A nanobody against a Mammaliicoccus phosphatase

The nanobody covered a patch of the phosphatase where strands presented valine, isoleucine and tryptophan side chains, bordered by helices and by loops rich in charged residues. Nothing was tested at the bench: the structures and all effects on binding were computed.

Target sequence: MDKVERIIKTIKAEKNRTDKHFKGIEFNIRQNEVVMIFDYDETVNNVKQDPHYIKHNKDPEWLTLEELEKIQQALHEQNIHFIERRDEFM

Starting nanobody: QVQLQESGGGLVQPGGSLRLSCAASGSVFNIYFTGWYRQVPGKERELVATITRSDRTDFADSARGRFTISRGNAKNTVYLQMNNLKPEDTAVYYCWSLYDLKRFRETWGQGTQVTVSS

Predicted complex (target, then binder):
């Protein structure tokens, strides 16, 4: 399965979960690469009552700018919320 | 706070191998993402390889198939195994970690020199 296709499938699956409060995707854009982060609402999810909640968060993904464009287009088509942050390389 | 210490660089002939190590200390339980960047003087740093908290790996095209990235038994050390080295792999290699996803905190090592030359 193509990397972009895998990531889009994963995002769709996370949106449809009932055991996690998926908020959307954060893209951290850094020069020529992007870190994609799955964002969850941890304040509403009774983290104190279920210590395993955070363990099941999806790991971040490393993307090229080309992959970013493809994924964002798919997110727009699916009405999945995302934000962009641009951090300077330090 | 997380501190990173690289080691394992050096001089190697074309076709040779090196293993870089990145030892993490401090608040290591919050590390989500560890990677290796490299930088040739006068050029921007480029991401080489990454490993996630769940041990999923990814590689830049220039490294794919030649490099592997793994985590040590204690989980506080990440290794970059570089095989079939080429002169264009000559660079300073930096270890990098992402911790605290809410605040997007990151930290960098001091760098280790890799030189591939006859």
């Amino acid at each position: 399965m193509d990397k972009v296709e895998r990531i889009i499938k994963t995002i769709k699956a996370e949106k449809n979960r009932t055991d996690k409060h998926f908020k959307g995707i954060e893209f951290n854009i850094r020069q020529n690469e992007v870190v994609m982060i799955f964002d969850y609402d941890e304040t509403v999810n009774n983290v104190k009552q279920d210590p395993h909640y955070i363990k099941h968060n999806k790991d971040p993904e490393w993307l090229t700018l080309e992959e970013l464009e493809k994924i964002q287009q798919a997110l727009h088509e699916q009405n999945i919320h995302f934000i962009e942050r641009r951090d300077e390389f330090m | 706070q997380v501190q990173l210490q690289e080691s394992g660089g050096g001089l190697v002939q074309p076709g040779g191998s090196l293993r870089l190590s990145c030892a993490a200390s401090g608040s290591v339980f919050n590390i989500y993402f560890t990677g290796w960047y490299r930088q040739v003087p006068g050029k921007e740093r480029e991401l080489v390889a990454t490993i996630t908290r769940s041990d999923r790996t990814d590689f830049a095209d220039s490294a794919r198939g030649r490099f592997t990235i793994s985590r040590g038994n204690a989980k506080n050390t990440v290794y970059l195994q570089m095989n079939n080295l080429k002169p264009e792999d000559t660079a300073v290699y930096y270890c990098w970690s992402l911790y605290d996803l809410k605040r997007f905190r990151e930290t960098w090592g001091q760098g280790t020199q890799v030189t591939v030359s006859s």

Residues are numbered sequentially along each chain, without an antibody numbering scheme. Each candidate carried one binder mutation and was compared with the parent, the best design up to that point.

1. S54→D changed a CDR2 serine that hydrogen-bonded to target D59, partly through backbone. My guess from the prediction was that binding was about unchanged, and the parent stayed. The aspartate gave up those bonds and put like charges together, but binder R53 formed a salt bridge with D59, which may have offset the cost.

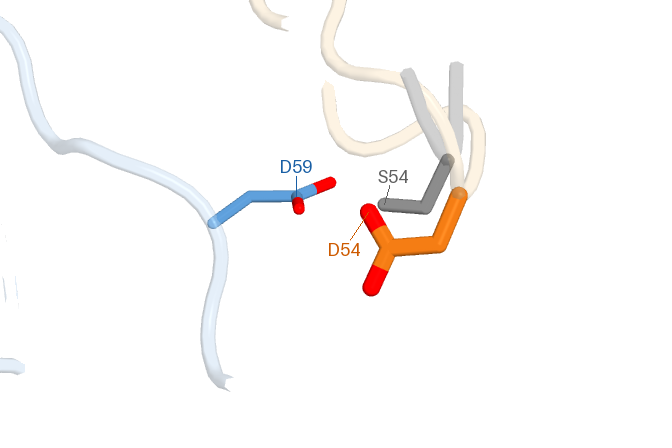
S54→D beside target D59, with the old side chain in gray, the new one in orange and target residues in blue. In every panel, a dashed line is a polar contact in that particular model; some don't hold up in repeat predictions, and the text doesn't count them.

2. L98→K replaced a CDR3 leucine that only grazed target V35. The model suggested that this hindered recognition, and the mutation was dropped. The candidate could not be placed reliably, so its contacts were unknown. A charged amine may have been costly beside a hydrophobic patch.

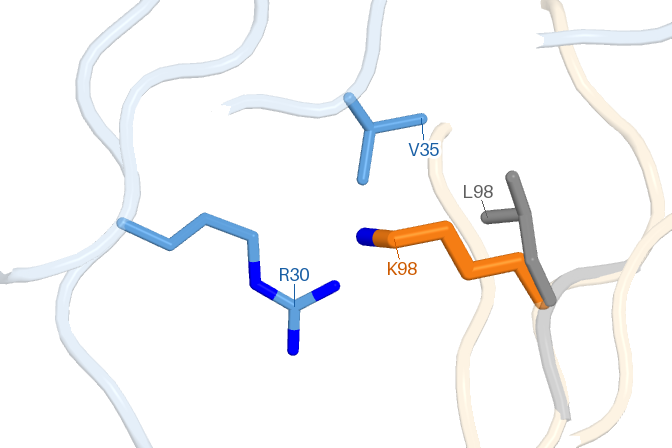
L98→K laid onto the earlier design's pose, with target R30 and V35.

3. T52→R altered a CDR2 threonine that lay against target D59 and hydrogen-bonded to it. The predicted interface was worse than the parent's, and threonine stayed. No dependable binding mode emerged. Although arginine complements an aspartate in charge, it was probably too long for a site suited to a short hydroxyl side chain.

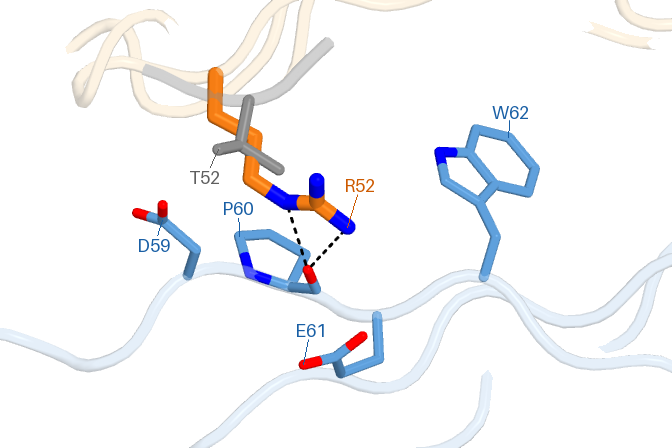
T52→R with target D59, P60, E61 and W62.

4. E106→G removed a CDR3 glutamate that formed a salt bridge with target R30. Predicted affinity was neither gained nor lost to any clear degree, so the parent was retained. Glycine made no persistent target contact. The bridge seemed dispensable in this parent, perhaps because pairing the charges barely repaid the cost of stripping their water.

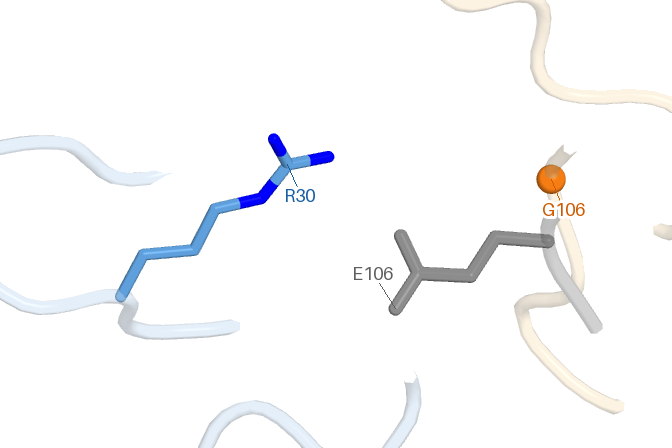
E106→G with target R30.

5. V28→T put a hydroxyl on a CDR1 residue that had no stable contact with the target. Going by the model, my guess was that binding strengthened, and this candidate became the parent. The threonine made no stable contact either, but binder Y32 now rested against target I54, and binder K102 hydrogen-bonded to the backbone of target Y40. Any benefit was presumably indirect, perhaps through the way CDR1 sat.

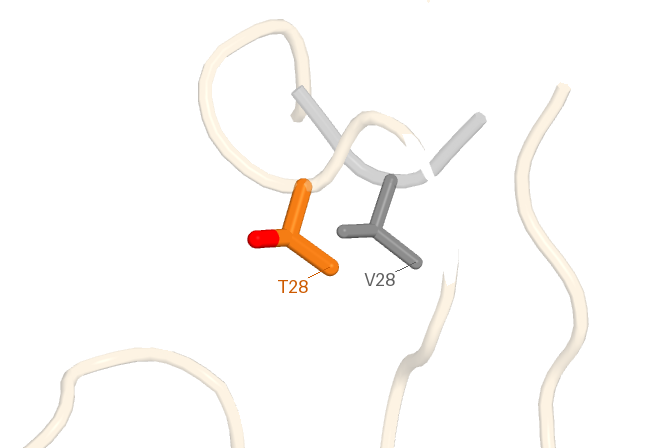
V28→T, with no target residue close enough to be drawn.

6. R56→T shortened a CDR2 arginine that formed a salt bridge with target E61 while lying near the like charge of target R6. The model suggested poorer recognition, and arginine was kept. The candidate had no trustworthy placement. Losing the long reach to E61 may have outweighed any relief from repulsion by R6.

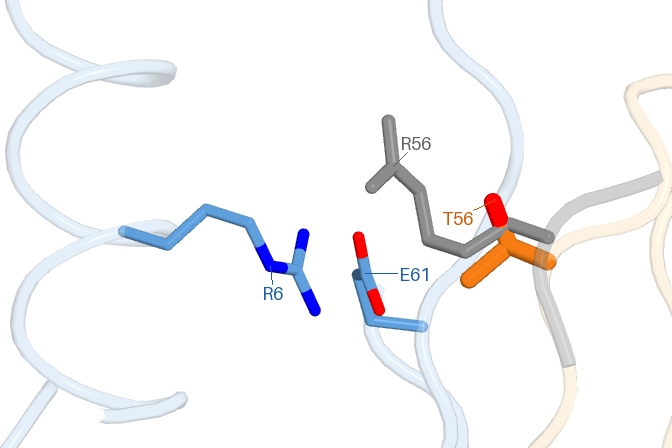
R56→T with target R6 and E61.

7. T50→D introduced a charge where a CDR2 threonine leaned on target W62. The modelled interface fell below the parent's, so the mutation was discarded. The binder's position was again uncertain. A carboxylate is expensive to bury against a tryptophan ring, whereas threonine offers it a methyl group.

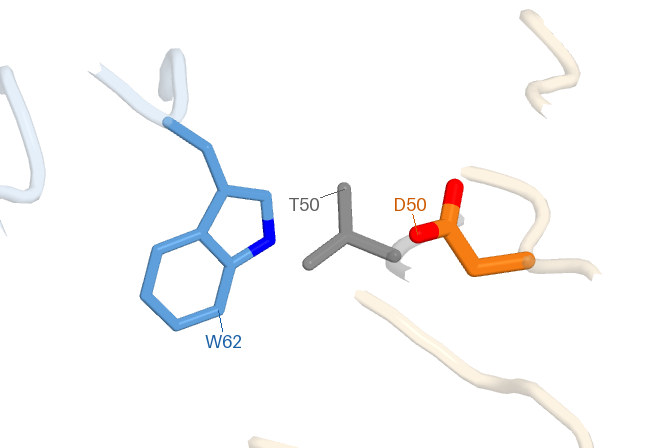
T50→D with target W62.

8. F33→M exchanged a CDR1 ring that touched target V35, P60, E61 and W62 for a flexible chain. Predicted affinity rose as a result, and the mutation was carried forward. Methionine kept only P60 and E61. Binder L98 came to rest on P60, while binder K102 lost its bond to the target's Y40 backbone. The slimmer side chain may have let CDR1 and CDR3 settle together around the proline.

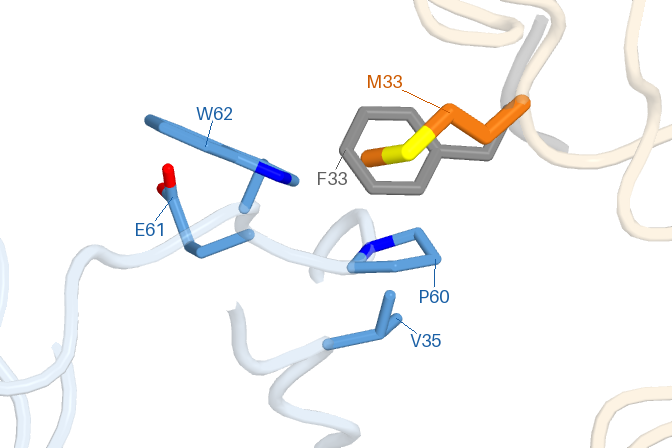
F33→M with target V35, P60, E61 and W62.

9. W96→L reduced a tryptophan at the base of CDR3 that sat against target V35. My reading of the prediction was that binding weakened greatly, and the parent stood. Leucine merely brushed target R30. Binder Y37 picked up target W62, but binder M33 lost target E61. Leucine was probably too small to fill the space that the indole had occupied over V35.

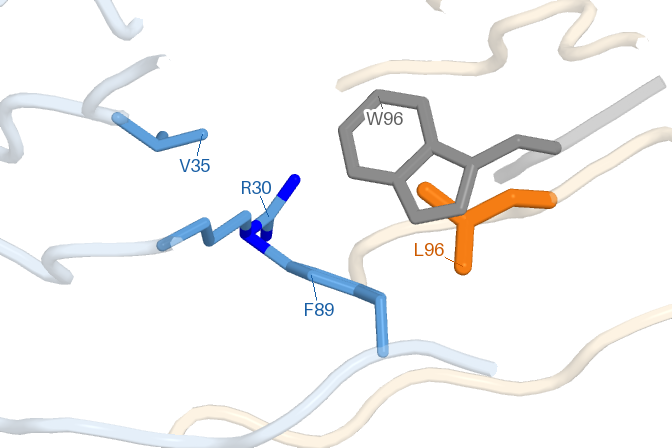
W96→L with target R30, V35 and F89.

10. F29→M replaced a CDR1 phenylalanine that contacted target P51. The model suggested little effect on recognition, and the parent was unchanged. Methionine found no lasting contact, and binder Y32 left target I54, while binder K102 reached target E42. The P51 contact appeared to be peripheral and worth little.

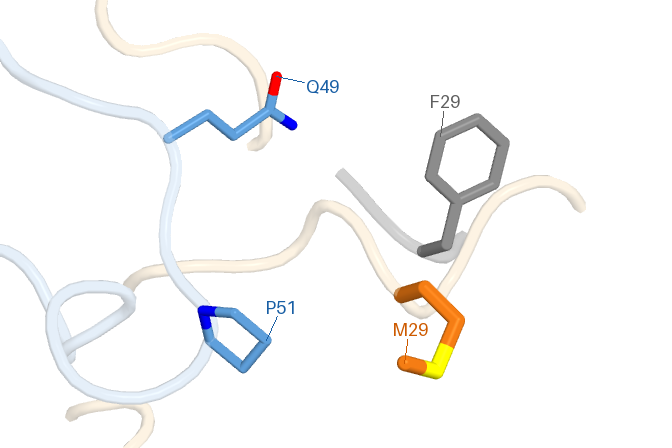
F29→M with target Q49 and P51.

11. R53→F swapped a CDR2 arginine lying against target I54 for an aromatic ring. The computed interface was poorer than the parent's, and arginine remained. Phenylalanine still touched I54, but binder M33 lost target E61 and binder L98 lost target P60. Binder Y37 gained a hydrogen bond to target R30 and binder D58 met target W62, while binder E106 came near the like charge of target D87. The rigid ring may have disturbed the fit around P60, and it removed a positive charge near target D59.

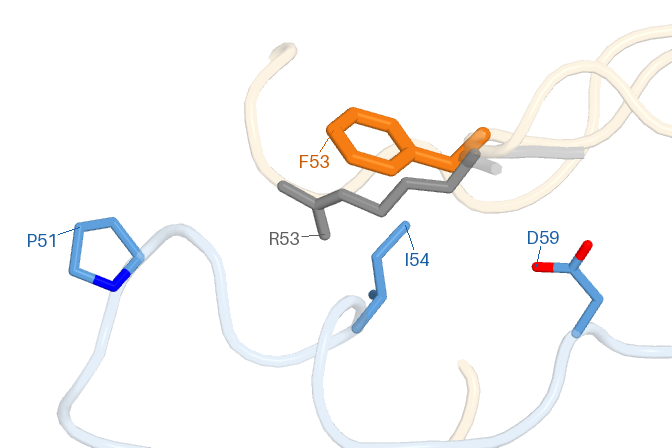
R53→F with target P51, I54 and D59.

12. F29→W enlarged the CDR1 ring that touched target P51. Modelled affinity showed no clear gain or loss, and phenylalanine stayed. Like methionine, tryptophan held no steady contact, and binder Y32 again left target I54. Tolerance of both replacements suggested that this position contributed little to the interface.

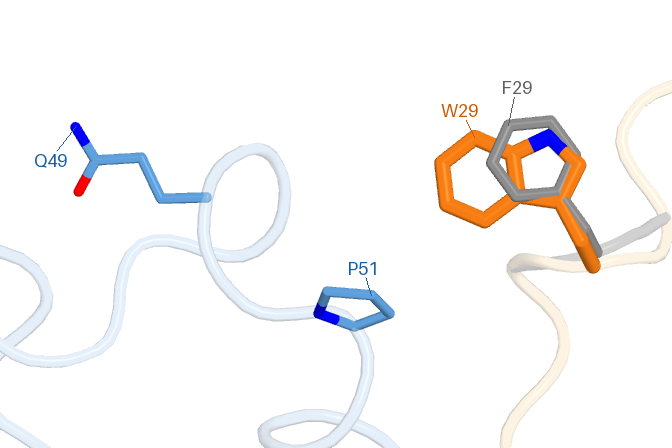
F29→W with target Q49 and P51.

13. Y32→R changed a CDR1 tyrosine that rested on target I54 and P60. I took the prediction to mean stronger binding, and the candidate became the new parent. Arginine preserved both contacts, added hydrogen bonds to the backbone of target N57 and K58, and formed a salt bridge with target D59. Binder K102 also met target E42. Arginine's aliphatic stem could probably stand in for the ring, while its guanidinium suited the loop's carbonyls and carboxylate.

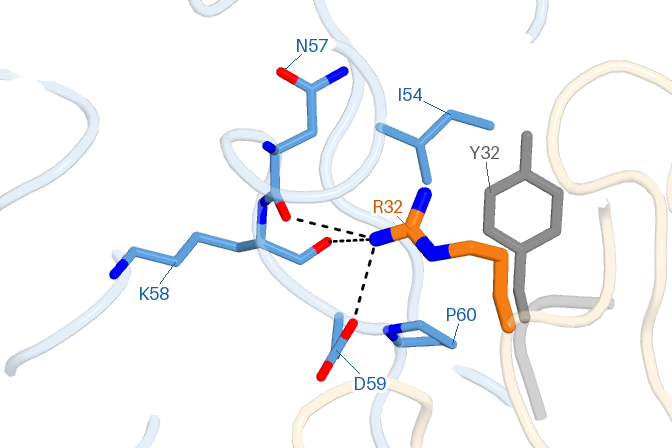
Y32→R with target I54, N57, K58, D59 and P60.

14. E106→Q neutralized the CDR3 glutamate paired with target R30. The model suggested that recognition suffered badly, and the mutation was rejected. Glutamine still hydrogen-bonded to R30, and binder D58 gained target W62. However, binder R32 lost its links to the target's N57 backbone and D59, and binder S54 lost its backbone bond to D59. Since glycine had been tolerated in an earlier parent, lost charge alone was an unconvincing explanation. The loosened hold on the D59 loop may have mattered more, though the contacts did not reveal its cause.

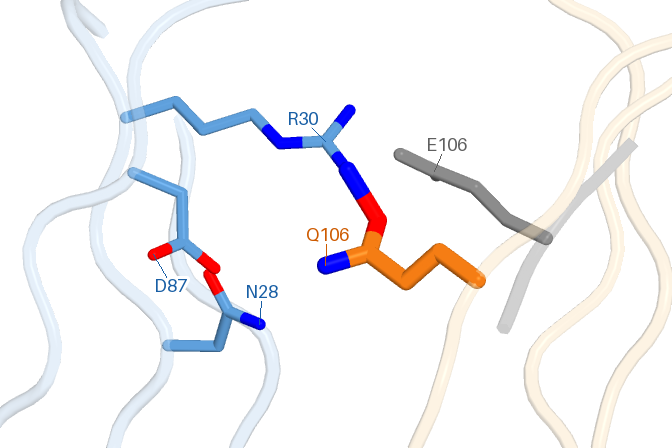
E106→Q with target N28, R30 and D87.

15. W96→A cut the CDR3 tryptophan on target V35 back to a methyl group. The predicted interface was far worse than the parent's, and tryptophan was retained. Alanine had no stable target contact, and the binder shifted. Framework Y37 lost its hydrogen bond and packing with target E33, while binder D58 lost its salt bridge with target K3 and approached the like charge of target E61. Together with the leucine result, this suggested that tryptophan's bulk helped seat the whole nanobody.

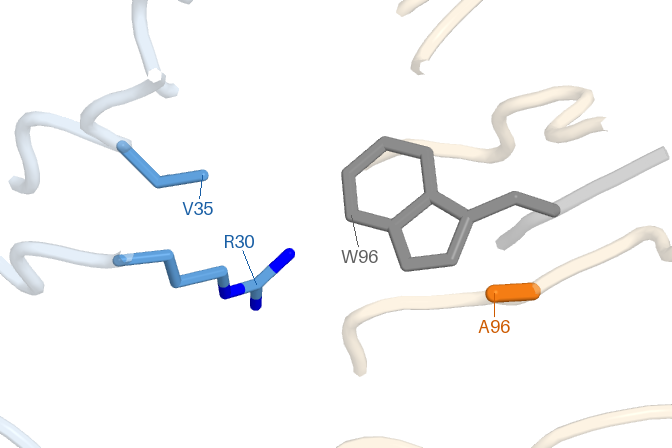
W96→A with target R30 and V35.

16. F104→I replaced a CDR3 ring spanning target N28, V35 and I37. Predicted affinity fell, so the parent was kept. Isoleucine reached only I37. Binder L101 lost target I37 and P60, and binder K102 lost target E42, although binder E106 gained target F89. The branched side chain probably covered the strands less well than a flat ring.

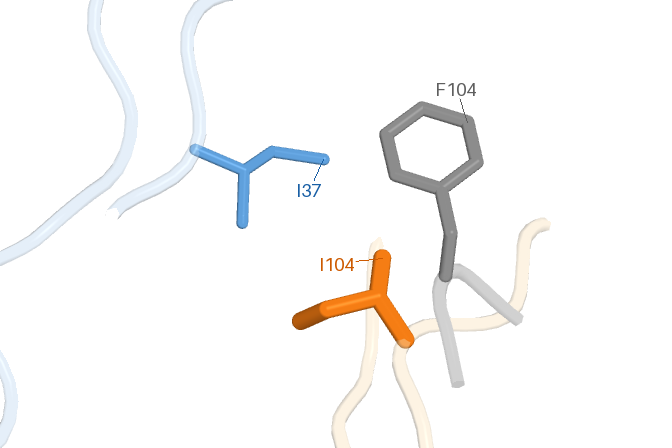
F104→I with target I37, the old binder laid onto the new pose.

17. F104→W put a larger ring in place of the same phenylalanine over target N28, V35 and I37. My guess, following the model, was that binding weakened, and phenylalanine stayed. Tryptophan touched target I37, P60 and F89 but left N28 and V35. Binder L98 and E106 met target F89, and binder R103 met target M90. Meanwhile binder T50 lost target W62, and binder L101 again lost I37 and P60. With isoleucine also disfavored, the site appeared to select for phenylalanine's shape rather than hydrophobic bulk alone.

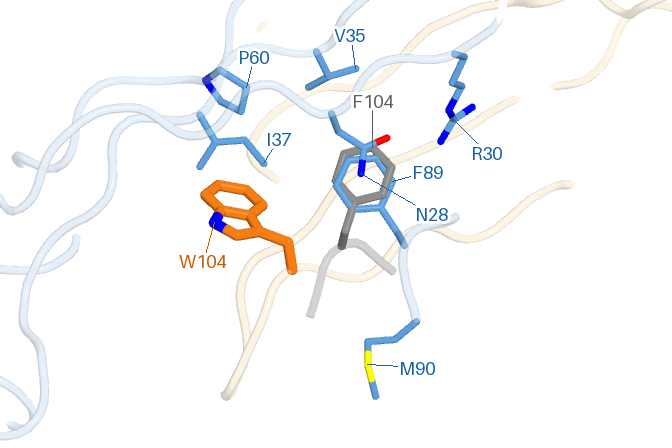
F104→W with target N28, R30, V35, I37, P60, F89 and M90.

18. R32→E reversed the charge of the CDR1 arginine that engaged target I54, P60, D59 and the backbone of N57 and K58. The model suggested impaired recognition, and arginine was kept. Glutamate retained only the P60 packing and sat near the like charge of D59. Repulsion and the inability to donate hydrogen bonds to the backbone were the likely reasons, consistent with the earlier gain from arginine.

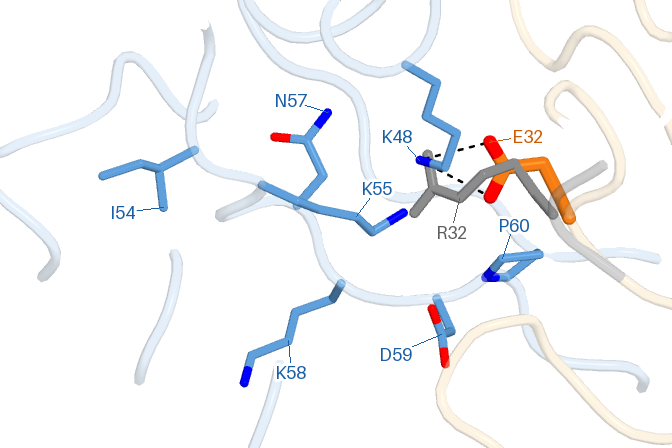
R32→E with target K48, I54, K55, N57, K58, D59 and P60.

19. L98→S placed a small polar residue where the CDR3 leucine now lay against target P60. The modelled interface was much worse than the parent's, and leucine remained. The candidate could not be positioned with confidence. Since lysine had also been disfavored, this position probably needed a nonpolar side chain near target V35 and P60.

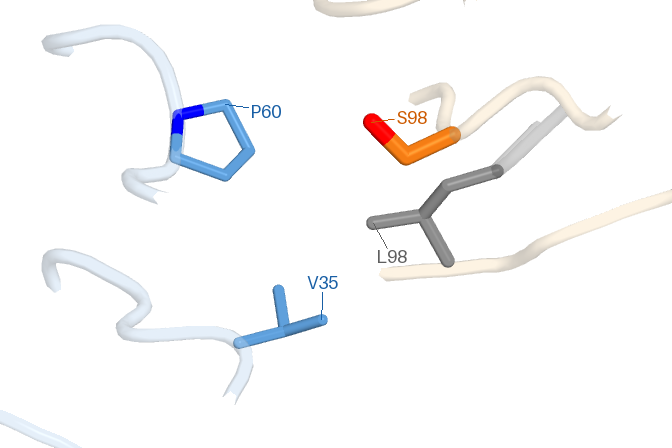
L98→S with target V35 and P60.

The best design overall was candidate 13, carrying V28→T/Y32→R/F33→M. It was predicted to be far better than the starting nanobody, although its modelled interface was only moderately confident.

Final nanobody: QVQLQESGGGLVQPGGSLRLSCAASGSTFNIRMTGWYRQVPGKERELVATITRSDRTDFADSARGRFTISRGNAKNTVYLQMNNLKPEDTAVYYCWSLYDLKRFRETWGQGTQVTVSS

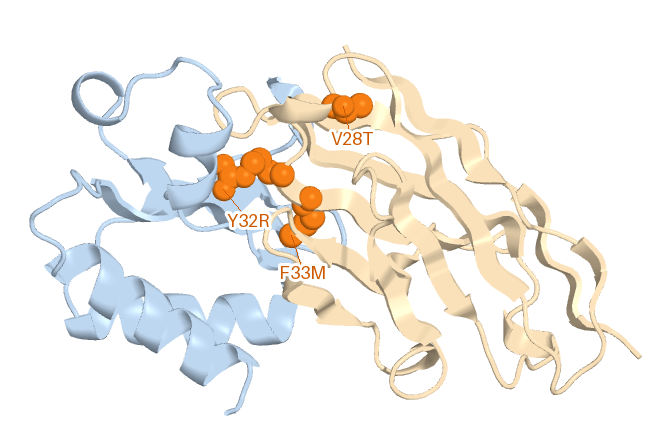
The whole final complex, with the target in pale blue, the binder in pale orange and side chains that differ from the start as orange spheres.

For this target, the predictions favored well-fitted nonpolar side chains over V35, I37 and P60. On the binder, that meant tryptophan at 96, leucine at 98, phenylalanine at 104 and methionine rather than phenylalanine at 33, with L101 alongside. Shrinking W96, making L98 polar or charged, and reshaping F104 were all disfavored. Target W62 was covered by binder L47 and T50, and an acid at 50 was something to avoid.

Around the target's D59 loop, the predictions favored hydrogen-bond donors and well-placed positive charge: arginine at binder position 32 and the short threonine at 52, with arginines retained at 53 and 56. Glutamate at 32 and arginine at 52 fared worse, so both charge and reach seemed to count. Binder positions 29 and 54 tolerated the replacements tried, and threonine at 28 appeared to help indirectly. Glutamate at 106, opposite target R30, was the cautious choice, since glycine was neutral in one parent but glutamine was strongly disfavored in a later one.